# Helical contacts on the ferredoxin-type protein NapF

A glutamate set in a loop stands out at this site on NapF, a ferredoxin-type protein from Pseudomonadota. Elsewhere the site offers an aspartate, small nonpolar side chains and accessible backbone. The starting binder is a 71-residue miniprotein that meets this surface with two helices.

Target: MDRLDTSRRAFLRGRLTPPEPPPIRPPWAKAEPEFTTACTRCQACLPACPAGILRLANDGYPQVDFSLGECTFCRACIDACTHGAFLAPDEARPWNHVAAVGAGCLGLQGVYCRSCGDVCQPGAISFGFGSRALPIPSIDPAACTGCGACIAACPAAAISTVTATSAEDAAT

Starting binder: YRRYLKLYKLVLKKYYAYRKKKRRFRRMLKTSKNKTIRKVARFQLRRARRLMRQYRRILRELIRKMRAELQ

Backbone model:
């Protein structure tokens, strides 16, 4: 009999656990490997985030966890960093990921819900109606800032991040 | 029926997660003098309150659907 470790991991991550995606660095972090080269792992950015969404990844470097909340682009993490791990916010996008809606959406399950649209400040989320005449969200990748508000807000945890490469593949 | 109960449990879990966040941001607003931190806390507090109202409405709908299936 396997130790309980395997059963607990499956329980905590669901029955099917795909490979973990790469960690999402704080907004405006330099691209890999430049970020991990410049970051000294001092952890100053973690307590600086007022939304409390930064934690350590398995590699010991900071990551964003949108299950804990959304990024408000306040730049506190950048201001706390003394090691040059970030781009200038005025010169670059905060991230190259966007949000994507999965099959667990309440609208797809026959329940009215528009919470993701309510929290989407850039207006990237529109609603069509499926076969049940319930609102079904569509996310415009060009408008999405990657802030994670819809991920945090989704009551069914049905929204995740996808990289710009994955979004480009889905588009064509 | 059983699908609605599963959804009800998911929404209820999220409702309580936001109730906890509401309390955290309220405390942060009371204890911080930093202008940026206070602005973020105030914004997040309003958002949590609005989402909790939406989740309560969804929970009521799920209860109604489950009751209808028992009749």
């Amino acid at each position: 009999m396997d130790r309980l470790d395997t059963s607990r991991r499956a329980f905590l991550r669901g029955r099917l656990t795909p490979p973990e995606p790469p960690p999402i660095r704080p907004p405006w972090a330099k691209a890999e490997p430049e970020f991990t080269t410049a970051c000294t792992r001092c952890q100053a950015c973690l307590p600086a985030c007022p939304a409390g969404i930064l934690r350590l990844a398995n590699d010991g470097y900071p990551q964003v966890d949108f299950s804990l909340g959304e990024c408000t682009f306040c730049r506190a993490c950048i201001d706390a960093c003394t090691h040059g791990a970030f781009l200038a916010p005025d010169e670059a996008r905060p991230w190259n990921h966007v949000a994507a809606v999965g099959a667990g959406c309440l609208g797809l399950q026959g329940v009215y819900c528009r919470s993701c649209g309510d929290v989407c400040q850039p207006g990237a989320i529109s609603f069509g109606f499926g076969s049940r005449a319930l609102p079904i969200p569509s996310i415009d990748p060009a408008a999405c800032t990657g802030c994670g508000a819809c991920i945090a807000a989704c009551p069914a945890a049905a929204i995740s991040t996808v990289t710009a490469t994955s979004a480009e593949d889905a588009a064509t | 029926y059983r699908r609605y109960l599963k959804l009800y449990k998911l929404v209820l879990k999220k409702y309580y997660a936001y109730r906890k966040k509401k309390r955290r941001f309220r405390r942060m607003l009371k204890t911080s003098k930093n202008k940026t931190i206070r602005k973020v806390a105030r914004f997040q507090l309003r958002r949590a309150r609005r989402l909790m109202r939406q989740y309560r409405r969804i929970l009521r709908e799920l209860i109604r659907k489950m009751r209808a299936e028992l009749q």

All structures and binding effects here come from computation, not experiment. Each variant alters the best design so far and is compared with it. Substitutions come in groups, so explanations are inferences. Binder residues discussed run up to position 65; higher numbers belong to the target, as do Pro50, Ala51 and Gly52.

## 1. I37T/Q44M/E61Q/K65Q

On the second helix, Ile37 rests on the target's Pro50, Gln44 hydrogen-bonds to Glu70, and Glu61 and Lys65 graze the Gly110–Tyr112 loop. Predicted binding is improved, and all four substitutions are carried forward.

Thr37 keeps the proline contact and Met44 lies against Glu70. Gln61 packs against Val111 and Tyr112 and bonds to the Tyr112 backbone, while Gln65 bonds to that of Gly110. Neutral amides, able to donate and accept hydrogen bonds, plausibly suit this loop. Binder Thr36 and Val40 also gain contacts with Cys74 and Ala51, respectively.

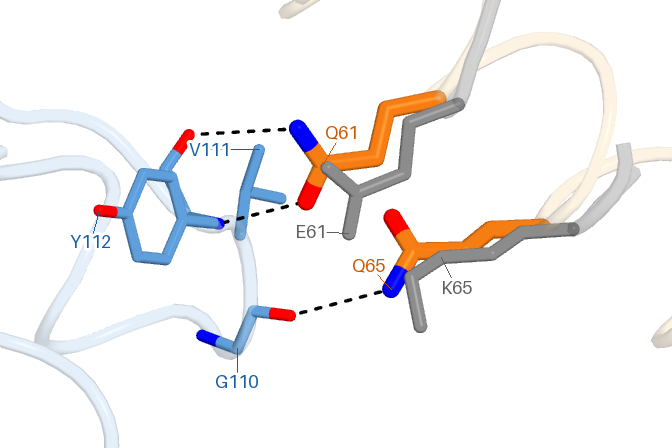
E61Q/K65Q beside target Gly110, Val111 and Tyr112, with old side chains gray, new ones orange and target residues blue. The close-ups each come from a single predicted structure, whose polar contacts are dashed; only those that persist from model to model count as bonds in the text.

## 2. T37L/V40Y/F43Y/Q61Y

Thr37 and Val40 cover the target's Pro50, Phe43 lies on Thr72 and Gln121, and Gln61 holds Tyr112. The variant is far inferior by the score.

Tyr43 bonds to Gln121, but Leu37 scarcely reaches Pro50, Tyr40 trades Cys74 for Thr72, and Tyr61 loses the backbone bond. The larger side chains may fit these loops poorly.

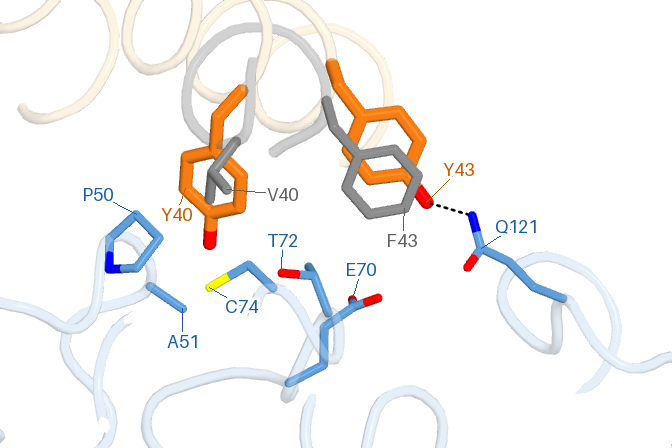
V40Y/F43Y near target Pro50, Ala51, Thr72 and Gln121.

## 3. K21R/R49I/Q54I/Q61Y

Lys21 bonds to the target's Leu68 backbone, Gln54 to Ser115 and Asp118, and Gln61 to the Tyr112 backbone; Arg49 has no stable partner. Together the substitutions are expected to hurt greatly.

No reliable binding arrangement emerges, so contacts cannot explain the result. Q61Y, shared with variant 2, is one suspect.

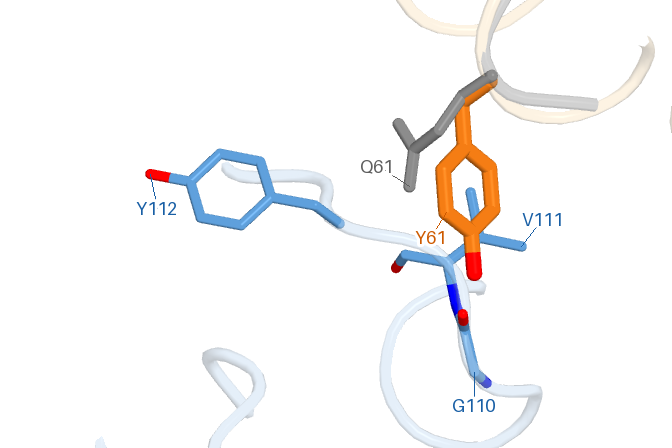
Q61Y, overlaid on the earlier design's pose, beside target Gly110, Val111 and Tyr112.

## 4. L10A/F25W/I58M/L62I

Leu10 skims the target's Pro155, Phe25 rests on Ala51, Ile58 spans Leu106 and Cys113, and Leu62 meets Val111. Predicted binding is sharply reduced.

Ala10 and Ile62 behave much like their predecessors, but Trp25 only brushes Ala51 and Met58 loses Leu106. Shape apparently matters even among nonpolar residues.

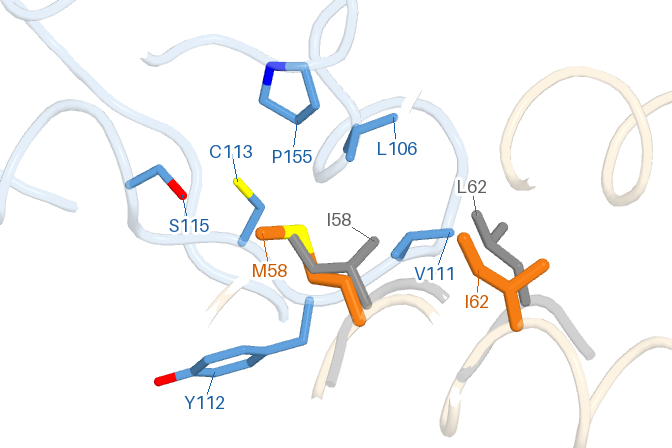
I58M/L62I near target Leu106, Val111 and Cys113.

## 5. L10M/V11I/F43K/Y55D

Leu10 borders the target's Pro155, Val11 and Tyr55 pack against it, and Tyr55 also bonds to the Ala153 backbone. Phe43 covers Thr72 and Gln121. This set is predicted to be harmful.

Met10 reaches Ala156, Ile11 retains Pro155, and Lys43 forms a salt bridge with Glu70. Short, charged Asp55, however, gives up the tyrosine's bond and most of its packing, which may outweigh those gains.

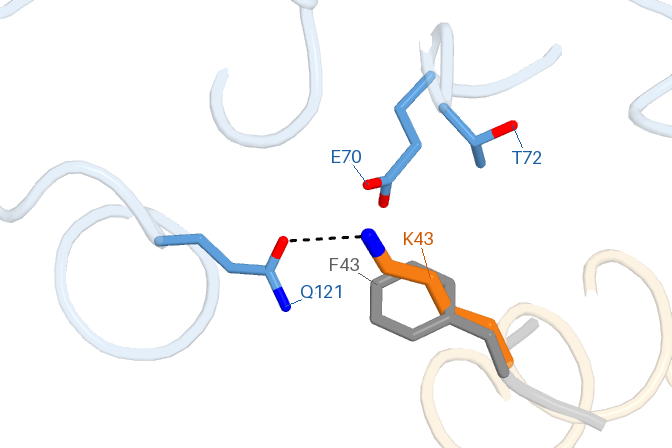
F43K among target Glu70, Thr72 and Gln121.

## 6. L7V/V40A/L51V/I58M

Leu7 and Ile58 share the target's Leu106, Val40 touches Pro50, Ala51 and Cys74, and Leu51 sits on Val119 and Ala153. The result is inferior by the score.

Val7 keeps Leu106, but Ala40 retains only Pro50, Val51 hardly reaches Val119, and Met58 again misses Leu106. Binder Gln61 loses its backbone bond too. Thinner packing is a likely cause.

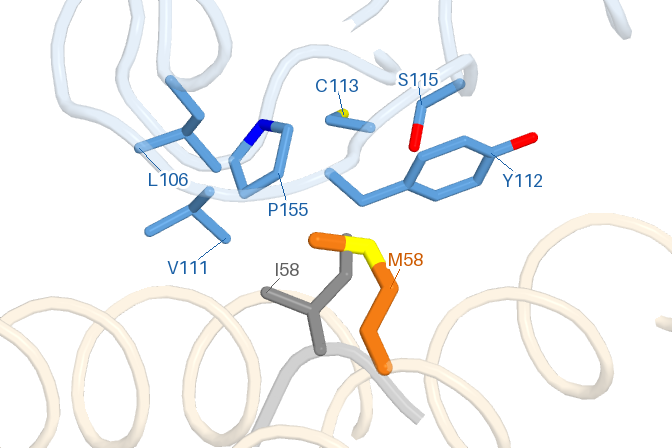
I58M near target Leu106 and Cys113.

## 7. Y4A/V11A/K14M/L51V

Tyr4 grazes the target's Gln109, Val11 and Lys14 flank Pro155, and Leu51 covers Val119 and Ala153. Lys14 also bonds to the Ala152 backbone. A large reduction in binding is predicted.

Ala4 makes no lasting contact, Ala11 withdraws from Pro155, and Val51 keeps only Ala153. Met14 still meets the proline but has no amino group to offer a carbonyl, so both packing and polar anchoring appear to suffer.

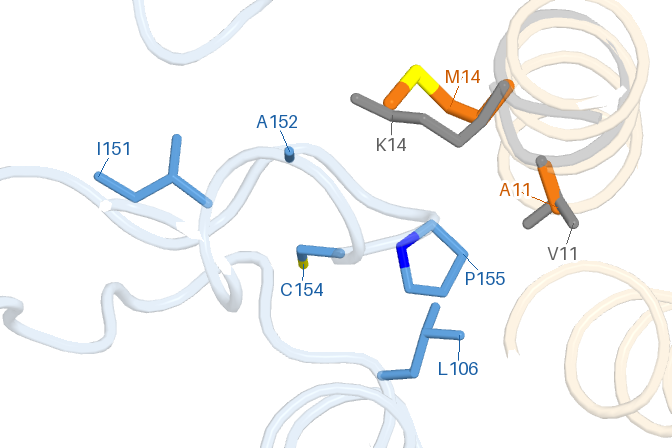
K14M/V11A near target Ala152 and Pro155.

## 8. L10V/F25L/V40I/R47S

Leu10 lies at the interface rim, Phe25 and Val40 touch the target's Ala51, and Arg47 pairs with Glu70 while lying across Val119. These changes are expected to hurt badly.

Val10 gains Ala156, but Ile40 loses Ala51, and Leu25 and Ser47 fall out of contact. Serine has neither arginine's reach nor its charge, making the missing salt bridge a plausible contributor.

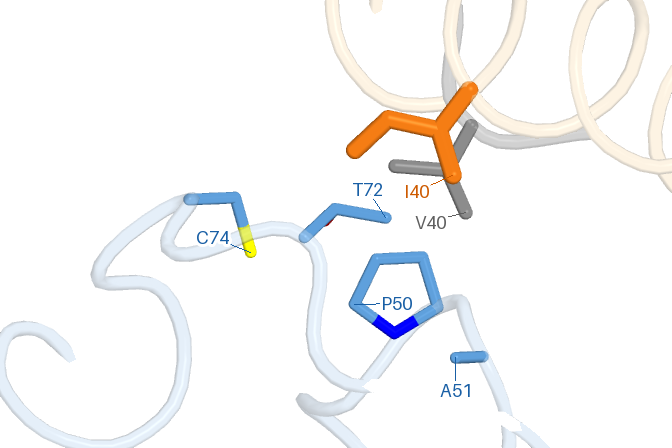
V40I near target Pro50, Ala51 and Cys74.

## 9. L10G/R47E/Y55I/L62M

Arg47 bridges to the target's Glu70, Tyr55 engages Ala153 and Pro155, Leu62 meets Val111, and Leu10 is peripheral. Predicted binding is reduced.

Gly10 and Met62 change the contacts little. Glu47 keeps Val119 but puts negative charge beside Glu70, and Ile55 loses the backbone bond and most of the proline contact. Either could be costly.

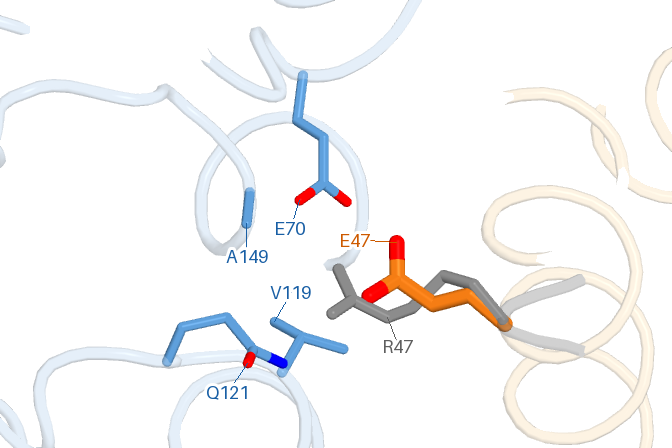
R47E near target Glu70 and Val119.

## 10. Y4R/M28F/F43N/R47Y

Tyr4 and Met28 lightly touch the target's Gln109 and Pro50, respectively. Phe43 covers Thr72 and Gln121, and Arg47 pairs with Glu70. The combination is predicted to be very harmful.

Arg4 bonds to the Gln109 backbone, Phe28 packs against Pro50, and Tyr47 bonds to Gln121. Yet Asn43 has no stable partner and the salt bridge is gone, losses that the new contacts seemingly cannot offset.

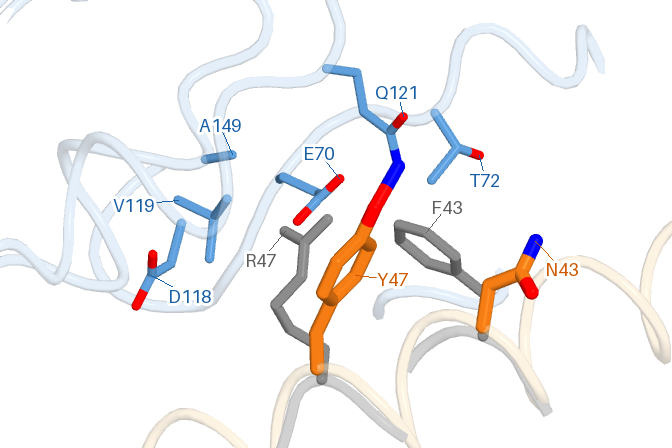
R47Y/F43N near target Glu70, Thr72, Val119 and Gln121.

## 11. K13R/Y18W/F43H/Q65K

Lys13 has no regular partner, Tyr18 and Gln65 bond to the target backbone at Ala152 and Gly110, and Phe43 lies on Thr72 and Gln121. Predicted binding is essentially unchanged, and the variant is not adopted.

Arg13 stays free, Trp18 and Lys65 preserve the backbone bonds, and His43 bonds to Glu70. Keeping suitable hydrogen-bond donors may explain the tolerance.

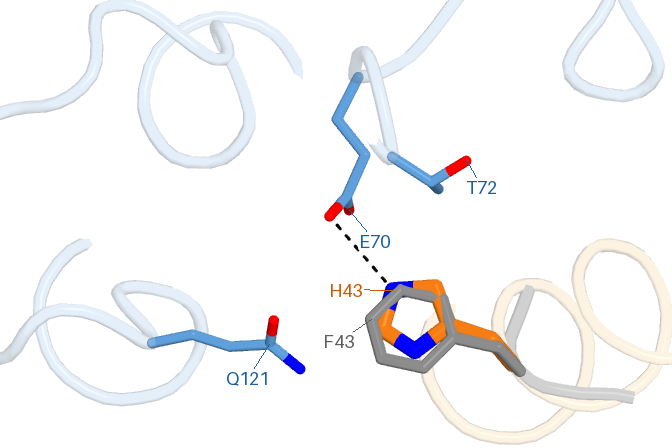
F43H among target Glu70, Thr72 and Gln121.

## 12. R3L/K14V/V40R/Y55F

Arg3 skims the target's Gln109, Val40 sits against Pro50, Ala51 and Cys74, and Lys14 and Tyr55 bond to the backbone at Ala152 and Ala153. By the score, the variant is markedly inferior.

Leu3 remains marginal. Val14 and Phe55 keep Pro155, but their side chains cannot donate hydrogen bonds. Arg40 retains only Cys74, suggesting that a long, charged residue suits this nonpolar patch poorly.

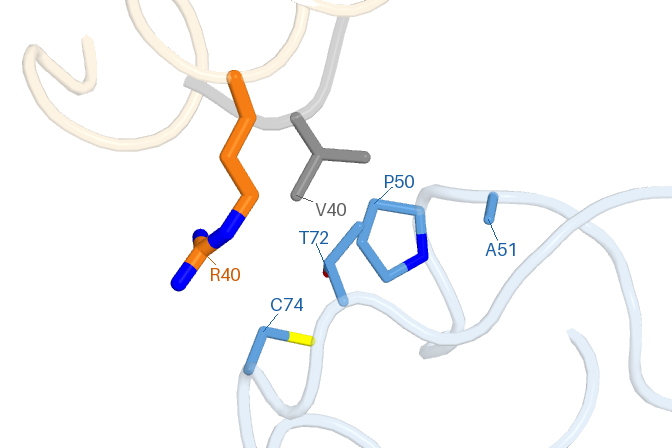
V40R near target Pro50, Ala51 and Cys74.

## 13. Y18F/F25M/R50K/L62Y

Tyr18 bonds to the target's Ala152 backbone, Phe25 rests on Ala51, Arg50 pairs with Asp118, and Leu62 meets Val111. Predicted binding is greatly reduced.

The binder settles in a different orientation: Phe18 meets Val119, Lys50 bonds to the Ser67 backbone, Tyr62 reaches Pro50 and Thr72, and Met25 is free. Losing the hydroxyl at 18 may contribute, but the rearrangement obscures individual effects.

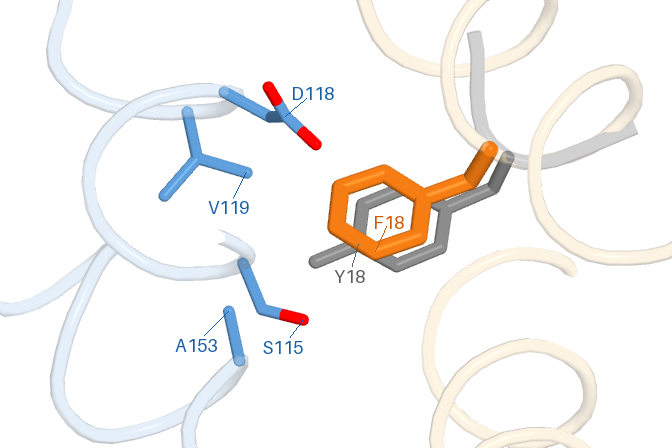
Y18F near target Val119 and Ala153, with the old binder overlaid on the new pose.

## 14. R24F/Y55M/Q61M/Q65W

Arg24 grazes the target's Pro50–Gly52 loop, while Tyr55, Gln61 and Gln65 bond to the backbone at Ala153, Tyr112 and Gly110. The substitutions are expected to hurt substantially.

Phe24 loses touch. Met55, Met61 and Trp65 all pack against the target, but the backbone bonds vanish. Nonpolar contact alone seems a poor replacement.

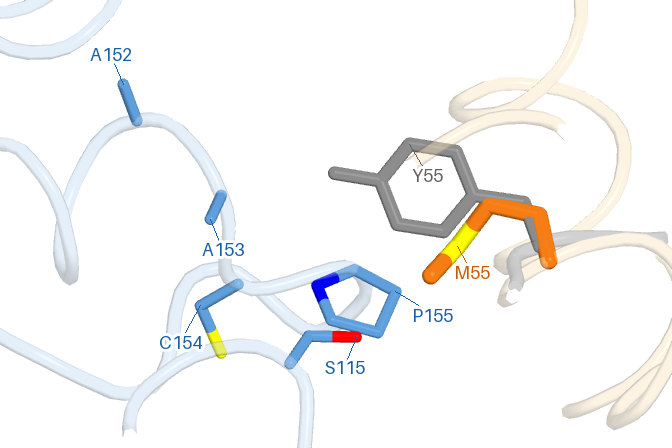
Y55M near target Ala153 and Pro155.

## 15. R3F/L7A/K21L/L51E

Arg3 skims the target's Gln109, Leu7 covers Leu106 and Gln109, Lys21 bonds to the Leu68 backbone, and Leu51 sits on Val119 and Ala153. The group is predicted to be harmful.

Phe3 gains Gln109, but Ala7 and Leu21 make only glancing contact. Glu51 loses Ala153 and brings charge to a nonpolar spot, probably adding to the cost.

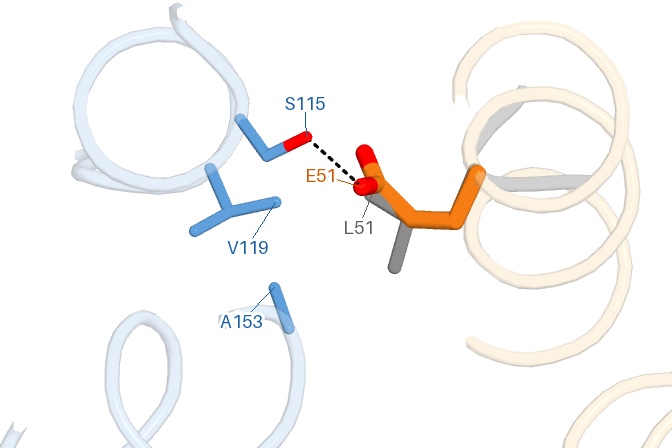
L51E near target Val119 and Ala153.

## 16. Y18H/F25M/F43Q/L51W

Tyr18 engages the target's Ala152, Phe25 meets Ala51, Phe43 covers Thr72 and Gln121, and Leu51 rests on Val119 and Ala153. The outcome is far inferior by the score.

His18 keeps the backbone bond without the packing, and Met25 and Gln43 scarcely touch the target. Trp51 adds Ala152, so diminished aromatic packing elsewhere, or crowding by tryptophan, may be responsible.

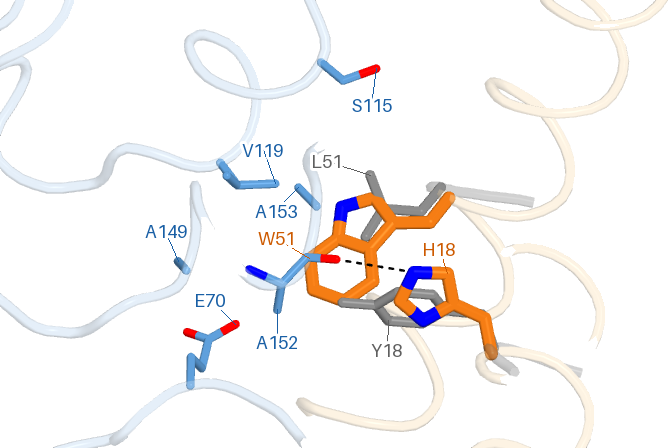
L51W/Y18H near target Val119, Ala152 and Ala153.

## 17. R24W/F25Y/F43V/Q54D

Arg24 and Phe25 lie by the target's Ala51, Phe43 covers Thr72 and Gln121, and Gln54 bonds to Ser115 and Asp118. These substitutions are expected to hurt.

Trp24 remains marginal and Tyr25 bonds to the Ala51 backbone. Val43 loses contact, while Asp54 faces the like-charged Asp118, a probable source of repulsion.

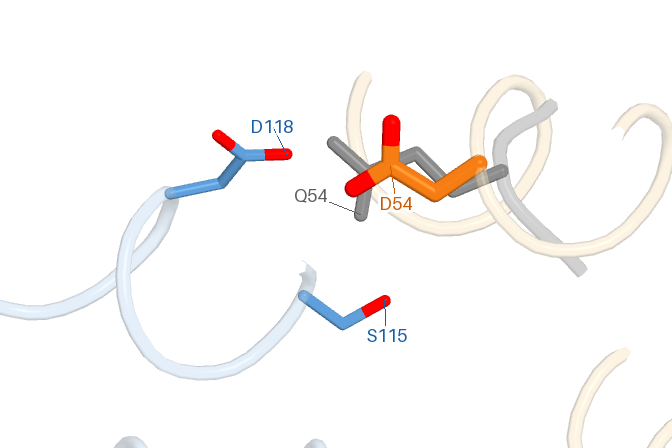
Q54D beside target Ser115 and Asp118.

## 18. Y4Q/K21R/R46N/Q54I

Tyr4 grazes the target's Gln109 and Val111, Lys21 bonds to the Leu68 backbone, Arg46 has no stable partner, and Gln54 bonds to Ser115 and Asp118. Predicted binding is improved, and all four substitutions are kept.

Gln4 and Asn46 make no lasting contact. Arg21 bonds to the Ser67 backbone and packs against Leu68, perhaps benefiting from its longer reach. Ile54 packs against Asp118 without the former hydrogen bonds. K21R and Q54I also appear in variant 3, so its result may stem from R49I, Q61Y or their combination with the others.

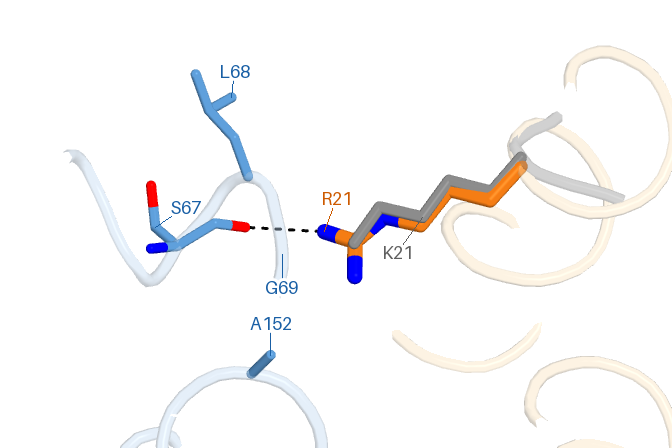
K21R near target Ser67 and Leu68.

## What NapF asks of a binder

Variant 18 is the best design overall. It combines the substitutions of variants 1 and 18, is far superior to the start by the score, and has a confidently predicted interface.

Final binder: YRRQLKLYKLVLKKYYAYRKRKRRFRRMLKTSKNKTTRKVARFMLNRARRLMRIYRRILRQLIRQMRAELQ

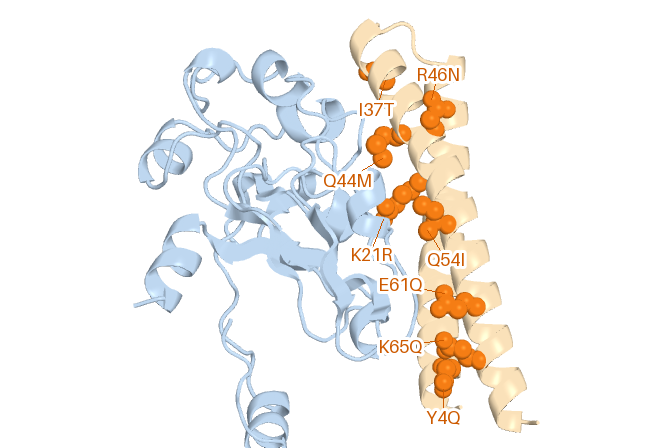
The final complex, with the target pale blue, the binder pale orange and side chains that differ from the start as orange spheres.

The predictions favor hydrogen-bond donors that reach the target's backbone: Lys14 and Tyr18 for Ala152, Tyr55 for Ala153, Arg21 for Ser67, Gln61 for Tyr112 and Gln65 for Gly110. Trp18 and Lys65 appear tolerated. They also favor positive charge opposite the acids, with Arg47 at Glu70 and Arg50 at Asp118.

Among these polar contacts, they favor well-fitted nonpolar side chains: Leu7 and Ile58 on Leu106, Val11 on Pro155, Phe25 on Ala51, Val40 on the Pro50–Cys74 patch, Leu51 on Val119 and Ala153, and Leu62 on Val111. A ring, phenylalanine or histidine, suits position 43, while Thr37, Met44 and Ile54 accompany the predicted gains.

They disfavor acidic residues at 47, 51, 54 and 55, bulk at 40, tyrosine at 61, shortened packing residues and the loss of backbone bonds. Each preference rests on grouped substitutions and remains untested by experiment.